# A minibinder for the MucR family transcriptional regulator

Target, a MucR family transcriptional regulator: MEDNSQLLEMTADIVSAYVGNNSVQASEVPGLISSIHAALSQVSTGAVEPEPEPKEPAVPVRKSITPDYLVCLEDGRKFKSLKRHLRTKYNMSPEEYRAKWGLPKDYPMVAPNYAKARSDLAKQMGLGQGGRKPARAGRAAKK

Starting binder: SSRFLRLMRMIEEAGFDDPSMRRIRRRIARLARANRGDEEKLRRLRLALEYLKMAAAEDPEGMADEVAAYLRGL

A model of the two together, with the target as the first chain:
Amino acid sequence: MEDNSQLLEMTADIVSAYVGNNSVQASEVPGLISSIHAALSQVSTGAVEPEPEPKEPAVPVRKSITPDYLVCLEDGRKFKSLKRHLRTKYNMSPEEYRAKWGLPKDYPMVAPNYAKARSDLAKQMGLGQGGRKPARAGRAAKK
Amino acid sequence: SSRFLRLMRMIEEAGFDDPSMRRIRRRIARLARANRGDEEKLRRLRLALEYLKMAAAEDPEGMADEVAAYLRGL
């Protein structure tokens, strides 16, 4: 919360010092601010970590996969699919989750029975008959 | 019809955090009302709603686009 305010102050101080010692056109200032803020954000993210996260999972990894649900290793809650939960509560991608807990690359983000139900439903609807890339075709559904 | 009423109840009970998902839910409701006497279209709309509910848990943009395309072909 306060960290963004500190980054903004540091960005402003550096920009102010730079423009005070260098000839900078007004049109260049927004780009300069963005560049300095991005650089400081990158350094800050790498320099100081938040409080250590728990190193032990909420349940044993092998018990986190059941046919009907997955157990989130962060909090022990049960889900048919983890992807949205990880993003919304922990701002975490599936890849980050797997890396954090040392999970295999193919560790599921959906429970097996849920994945089968989704596949069966897609077949009933006729989705994916020519491949599973509707985002490319459907996403370009602009007039 | 009883299929229409069941579908409208399912739509009402379905909650979505993503605005694009909520837009598609509203489109399903509009199509259900427009086709309340067409049992086959109501069945297809129920399938679309179930798929949208699954999309909300996984990858809302990709699967939501599939639902949107499906509804255009209805």

All structures and effects on binding described here come from computation, not experiment.

## Binder helices 3 and 4

The first mutant, Y51R, is predicted to be a severely compromised binder compared with the starting design, which serves as the reference. Binder Y51, on helix 3, rests against target L121, A122, M125 and L127. With arginine, no reliable binding pose emerges, probably because a flexible, charged chain is a poor substitute for a ring on this hydrophobic patch.

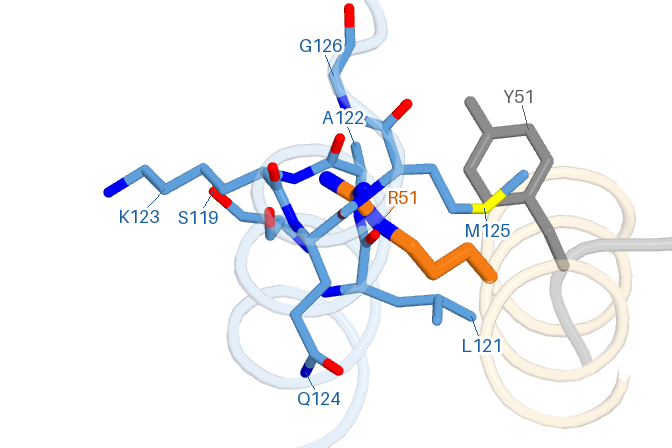
Y51R laid onto the earlier pose near target L121, A122 and M125, with the old side chain gray, the new one orange and target residues blue. The close-ups each come from a single predicted structure, whose polar contacts are dashed; only those that persist from model to model count as bonds in the text.

For the A48L/M63F/R72Y mutant, the modelled interface binds worse. In the reference, binder A48 grazes target M125, M63 on helix 4 lies against target R118, and R72 makes no lasting contact. The mutant's placement is uncertain, and no single replacement can be blamed.

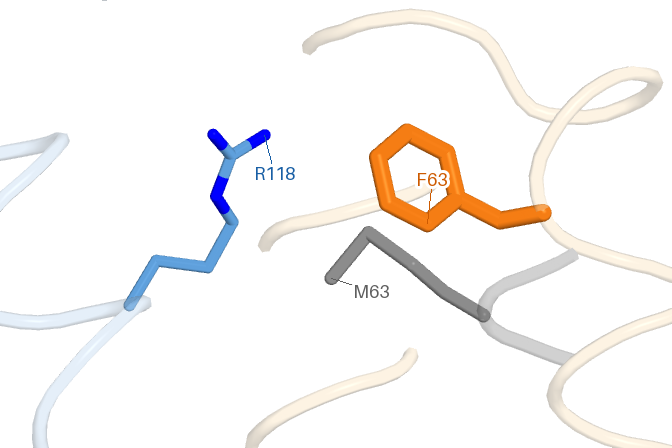
M63F beside target R118.

After Y51M, the binder is expected to hold the target far more loosely than the reference does. Methionine is hydrophobic, yet the model finds no dependable pose for it. Greasiness alone therefore seems insufficient at binder position 51, where the target patch may need a broad, rigid ring.

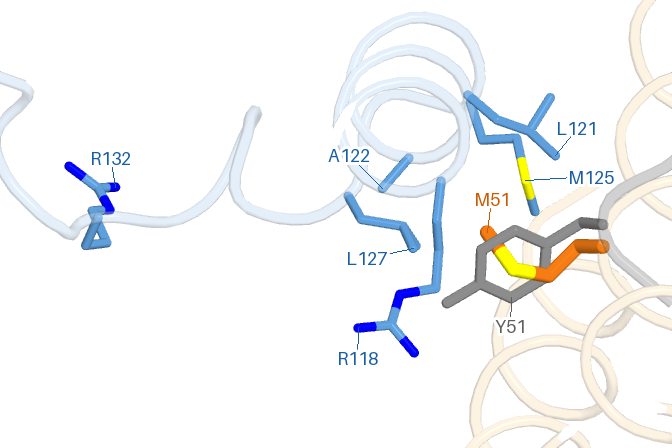
Y51M among target R118, L121, A122, M125 and L127.

Mutant E66K behaves as a weaker binder in the prediction. Binder E66, on helix 4, leans on target L127, whereas the lysine version cannot be placed with confidence. This part of the target is rich in arginine and lysine, so turning a negative charge positive plausibly adds repulsion.

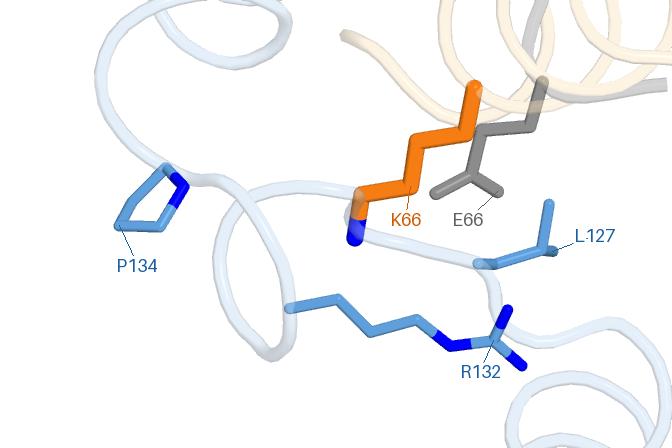
E66K near target L127, R132 and P134.

With D17E/L47N/Y51L, the computed interface binds far worse. Binder D17, in a loop, only brushes target R84, but L47 on helix 3 covers target L121 and M125 alongside Y51. The mutant has no clear pose. Making position 47 polar and removing the ring at 51 could each weaken the hydrophobic contact.

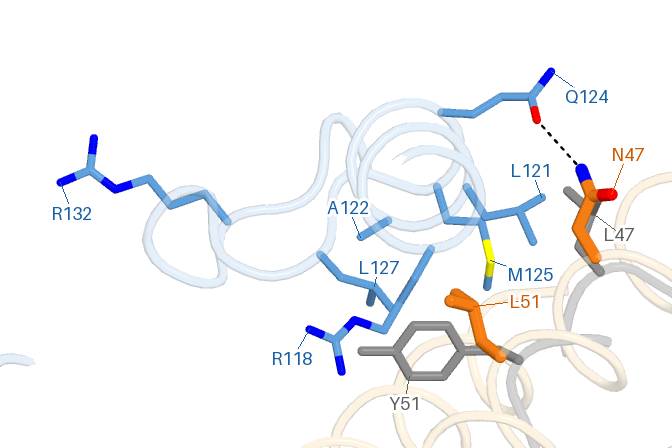
Y51L and L47N near target L121, A122, Q124, M125 and L127.

After E50K/Y51D/E58D, the predicted grip is much looser. In the reference, binder E50 skims target L121, while E58 on helix 3 lies against target V110, Y114 and R118, forming a salt bridge with the last. No trustworthy arrangement remains. Aspartate at 51 would bring charge to a nonpolar surface, and at 58 it may be too short for the bridge.

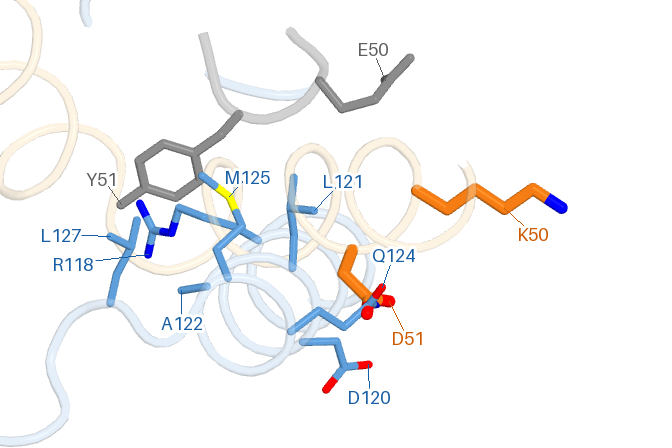
Y51D and E50K laid onto the earlier pose near target R118, L121, A122 and M125.

## Around target L121 and M125

Mutant A48G/Y51W/G62K is predicted to be an improved binder. Binder W51 keeps the tyrosine's contacts with target L121, A122, M125 and L127 and also reaches R118. G48 grazes target M125 as alanine did, and position 62 stays clear of the target. Elsewhere, binder E58 gains a hydrogen bond to target Y114, while M63 and E66 ease away from target R118 and L127, respectively.

The larger ring is a plausible source of the gain, although its effect is not isolated. All three replacements are carried forward in the new reference.

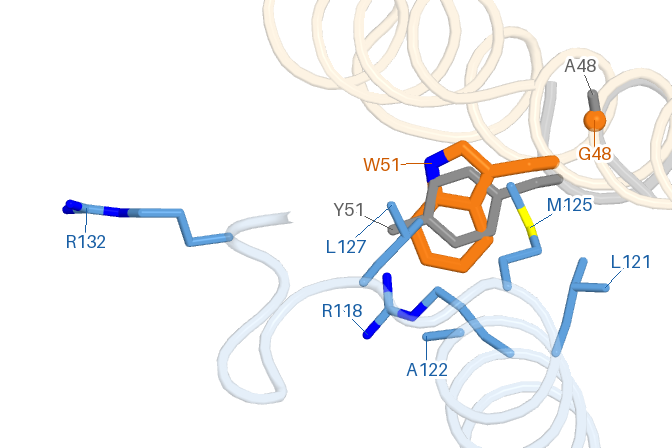
Y51W and A48G near target R118, L121, A122, M125 and L127.

For W51R/A57S/E58M, the interface is computed to bind far worse, and its geometry is left unresolved. The mutant gives up both the binder's ring at 51 and the carboxylate that engages target Y114 and R118. Binder A57 hydrogen-bonds to target S81 through its backbone, which serine could also do in principle, so the other replacements are likelier causes.

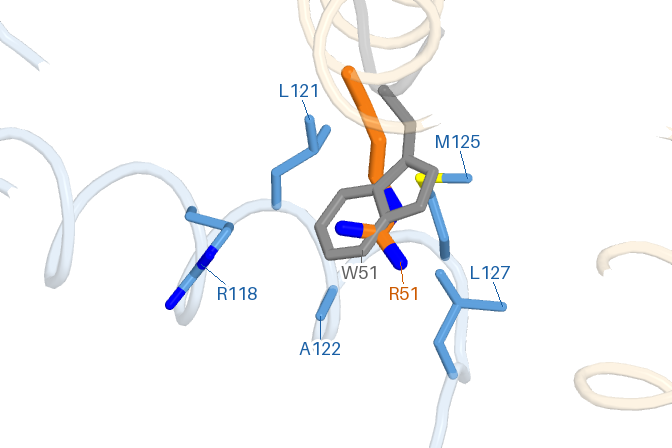
W51R laid onto the earlier pose near target R118, L121, A122, M125 and L127.

After L47V/W51L/Y70I, the modelled binder holds on far more loosely. In the reference, binder L47 touches target L121, Q124 and M125, and both W51 and Y70, the latter on helix 4, also meet M125. The new side chains are all hydrophobic but smaller, and no convincing pose forms. They may leave gaps around the target methionine.

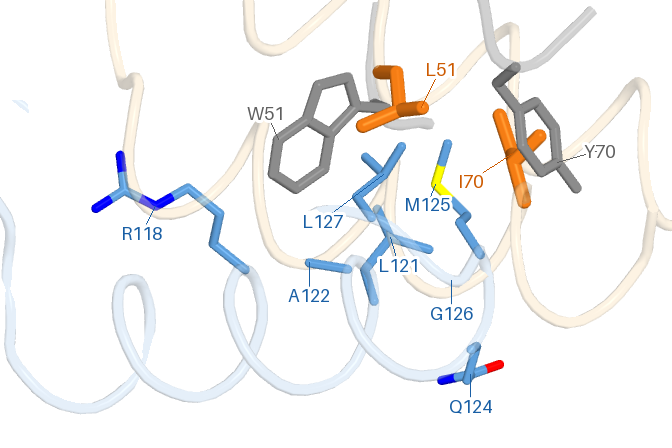
W51L and Y70I laid onto the earlier pose near target L121, M125 and L127.

Mutant L47Y comes out as a heavily compromised binder in the prediction. Leucine fits against target L121, Q124 and M125, but tyrosine yields no reliable complex. Binder position 47 may lack room for a rigid ring, even though rings suit position 51 one helical turn away.

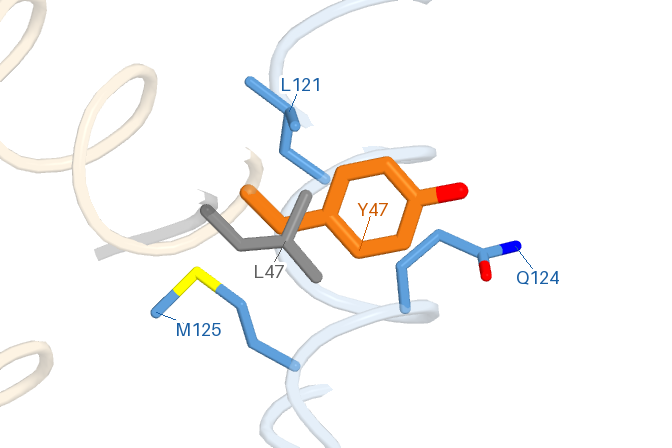
L47Y beside target L121, Q124 and M125.

With L47M/W51R/P60S, the predicted interface binds far worse, and the pose is again uncertain. Binder L47 and W51 share the hydrophobic patch in the reference, while P60, in the loop after helix 3, just brushes target R84. Arginine at 51 was very costly on its own and could explain this result, which says little about the other replacements.

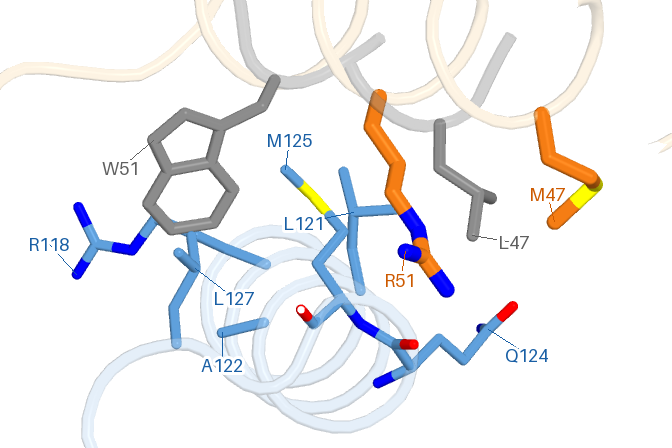
W51R and L47M laid onto the earlier pose near target L121, Q124, M125 and L127.

## The rim of the interface

After M63S, the binder is expected to hold the target much more loosely, and it has no well-defined pose. Binder M63 only grazes target R118 in this reference, so its contacts do not explain so large a loss. Methionine may help support the binder's own helices, a job that small, polar serine would do poorly.

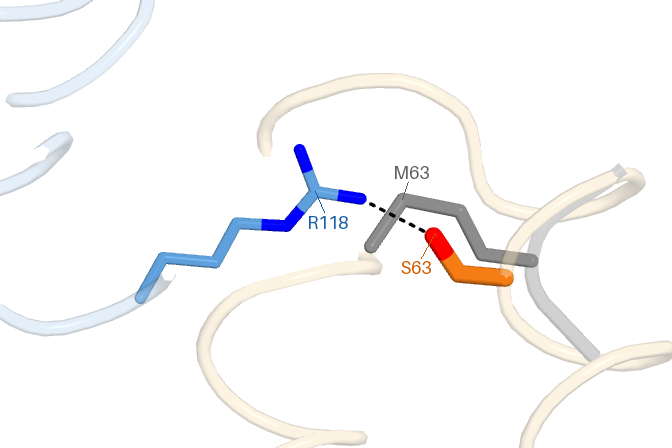
M63S beside target R118.

Mutant G15H/R25K/L47M behaves in the model as a binder roughly equivalent to the reference. Binder positions 15, in a loop, and 25, on helix 2, make no steady target contact before or after. M47 meets target L121, Q124 and M125 just as leucine does, and binder E66 regains target L127. A flexible hydrophobic chain of similar size thus seems acceptable at 47. The reference is unchanged.

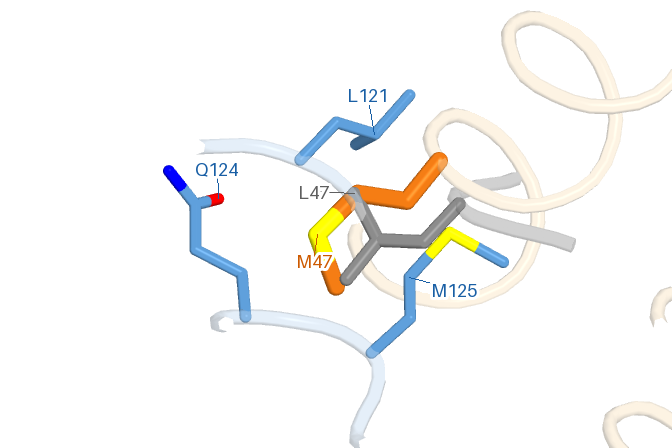
L47M beside target L121, Q124 and M125.

For R43H, the computed interface binds about the same. Binder R43, on helix 3, has no lasting contact with the target, and histidine only skims target Q124. The position appears too peripheral for this replacement to matter, and it is not kept.

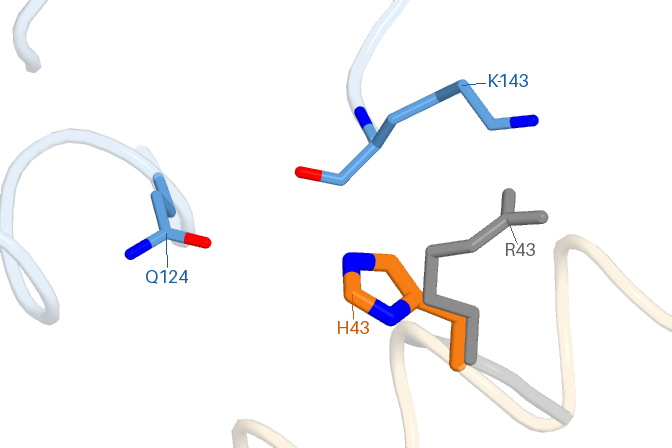
R43H near target Q124 and K143.

After P60S, the binder is predicted to hold the target far more tightly than the reference does. Serine loses the proline's slight touch on target R84 and makes no steady contact itself. Its neighbour, binder D59, now settles against target R84 and R87 and trades a salt bridge with K83 for one with R87.

Proline restricts the backbone, so removing it may let the loop present D59 better to these basic residues. The same replacement appeared in L47M/W51R/P60S, where arginine probably masked any benefit. P60S is carried forward into the reference.

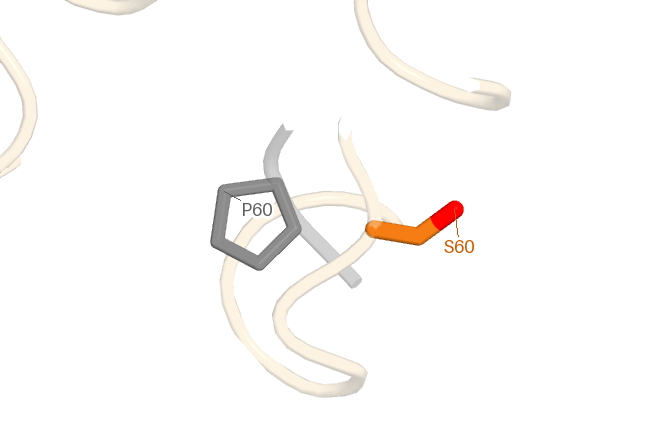
P60S, with the old binder laid onto the new pose and no target residue close enough to be drawn.

## The binder's acidic residues and their neighbours

Mutant L47D/E50Q/A57K is predicted to be a greatly weakened binder, with no dependable placement on the target. Aspartate would put a charge where binder L47 covers target L121 and M125. Lysine at 57, whose backbone binds target S81 in the reference, would add positive charge near target K83 and R84. Either could hurt, whereas binder E50 has only a glancing contact with target L121 to lose.

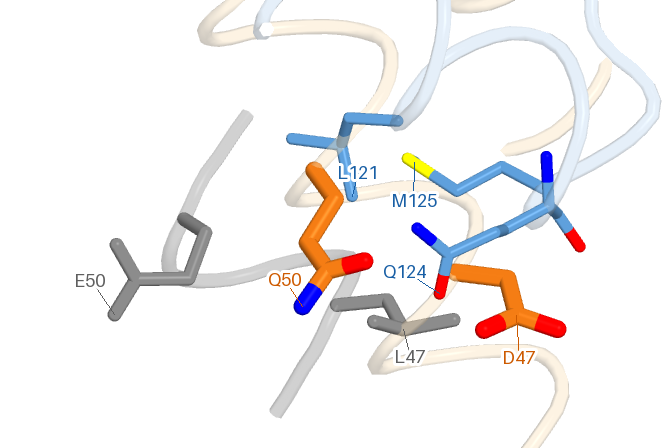
L47D and E50Q laid onto the earlier pose near target L121, Q124 and M125.

For E58Q/D59Y/E66Q, the modelled interface binds far worse. In the reference, binder E58 and D59 form salt bridges with target R118 and R87, respectively, and E66 rests on target L127. Removing these negative charges together leaves no credible pose. That fits a need for charge complementarity, though the bulk of tyrosine could also contribute.

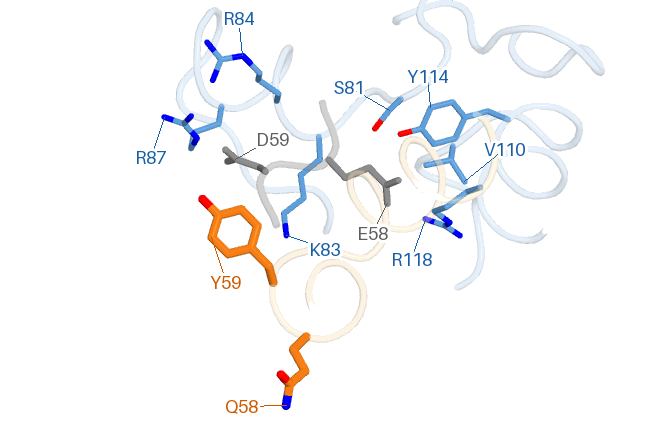
E58Q and D59Y laid onto the earlier pose near target K83, R84, R87, Y114 and R118.

After W51V/E58I/M63D, the expected hold on the target is far looser. Binder W51, E58 and M63 all touch target R118 in the reference, and the model cannot settle on a pose without them. Valine probably covers too little of the hydrophobic patch, isoleucine cannot form a salt bridge, and aspartate makes position 63 short and polar, as serine did.

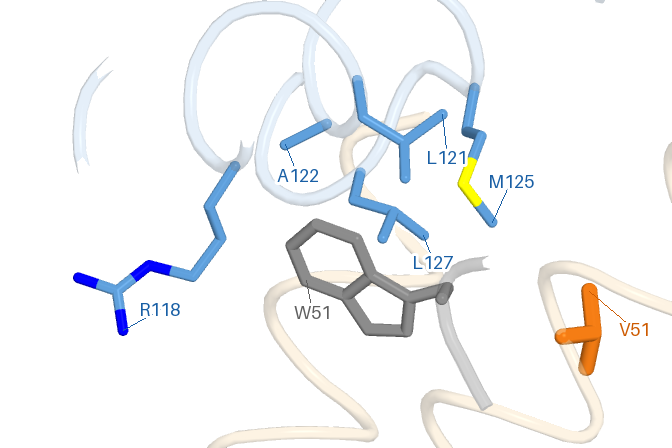
W51V laid onto the earlier pose near target R118, L121, A122, M125 and L127.

Mutant E50D/W51Y/Y70G is computed to be a much poorer binder. It does retain a pose, in which binder Y51 touches the same target residues as tryptophan and D50 skims target L121 as glutamate did. G70, however, loses the tyrosine's contact with target M125 and only grazes L127. That loss, the smaller ring at 51 and glycine's tendency to destabilize helices may all contribute.

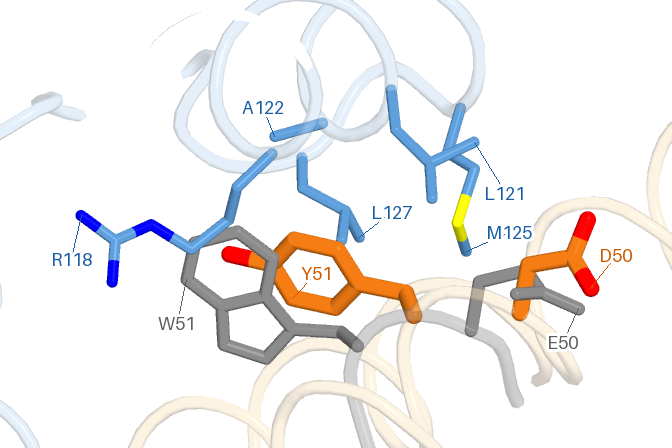
W51Y and E50D near target R118, L121, A122, M125 and L127.

## What this target wants from a binder

The best design overall carries A48G/Y51W/P60S/G62K. It has a confidently modelled interface and is predicted to bind far better than the starting design.

Final binder: SSRFLRLMRMIEEAGFDDPSMRRIRRRIARLARANRGDEEKLRRLRLGLEWLKMAAAEDSEKMADEVAAYLRGL

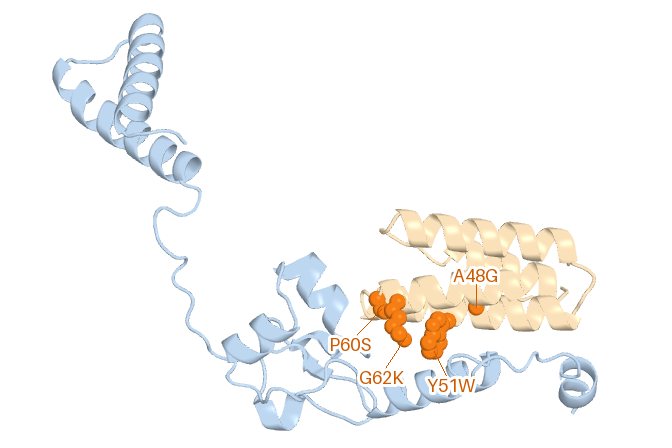
The final complex, with the target pale blue, the binder pale orange and side chains that differ from the start shown as orange spheres.

The predictions favor close hydrophobic coverage of target L121, A122, M125 and L127. Binder position 51 wants an aromatic ring, with tryptophan in the best design. Position 47 suits leucine or methionine. Y70 against target M125 appears worth keeping, although it was only replaced in combination, and so does M63 beside target R118.

Against the target's basic residues, the predictions favor acidic partners. Binder E58 pairs with target R118 and hydrogen-bonds to Y114, D59 pairs with R87, and D17 pairs with R84 in the final model. Serine is preferred to proline at binder position 60, apparently because it helps position D59. Binder M54, which lies on target Y114 and R118, was never varied, and the backbone of A57 binds target S81.

The predictions argue against non-aromatic residues at binder position 51, tyrosine at 47, serine at 63 and lysine at 66. Less directly, they also discourage polar residues at 47 and removing the negative charges at 58 and 59.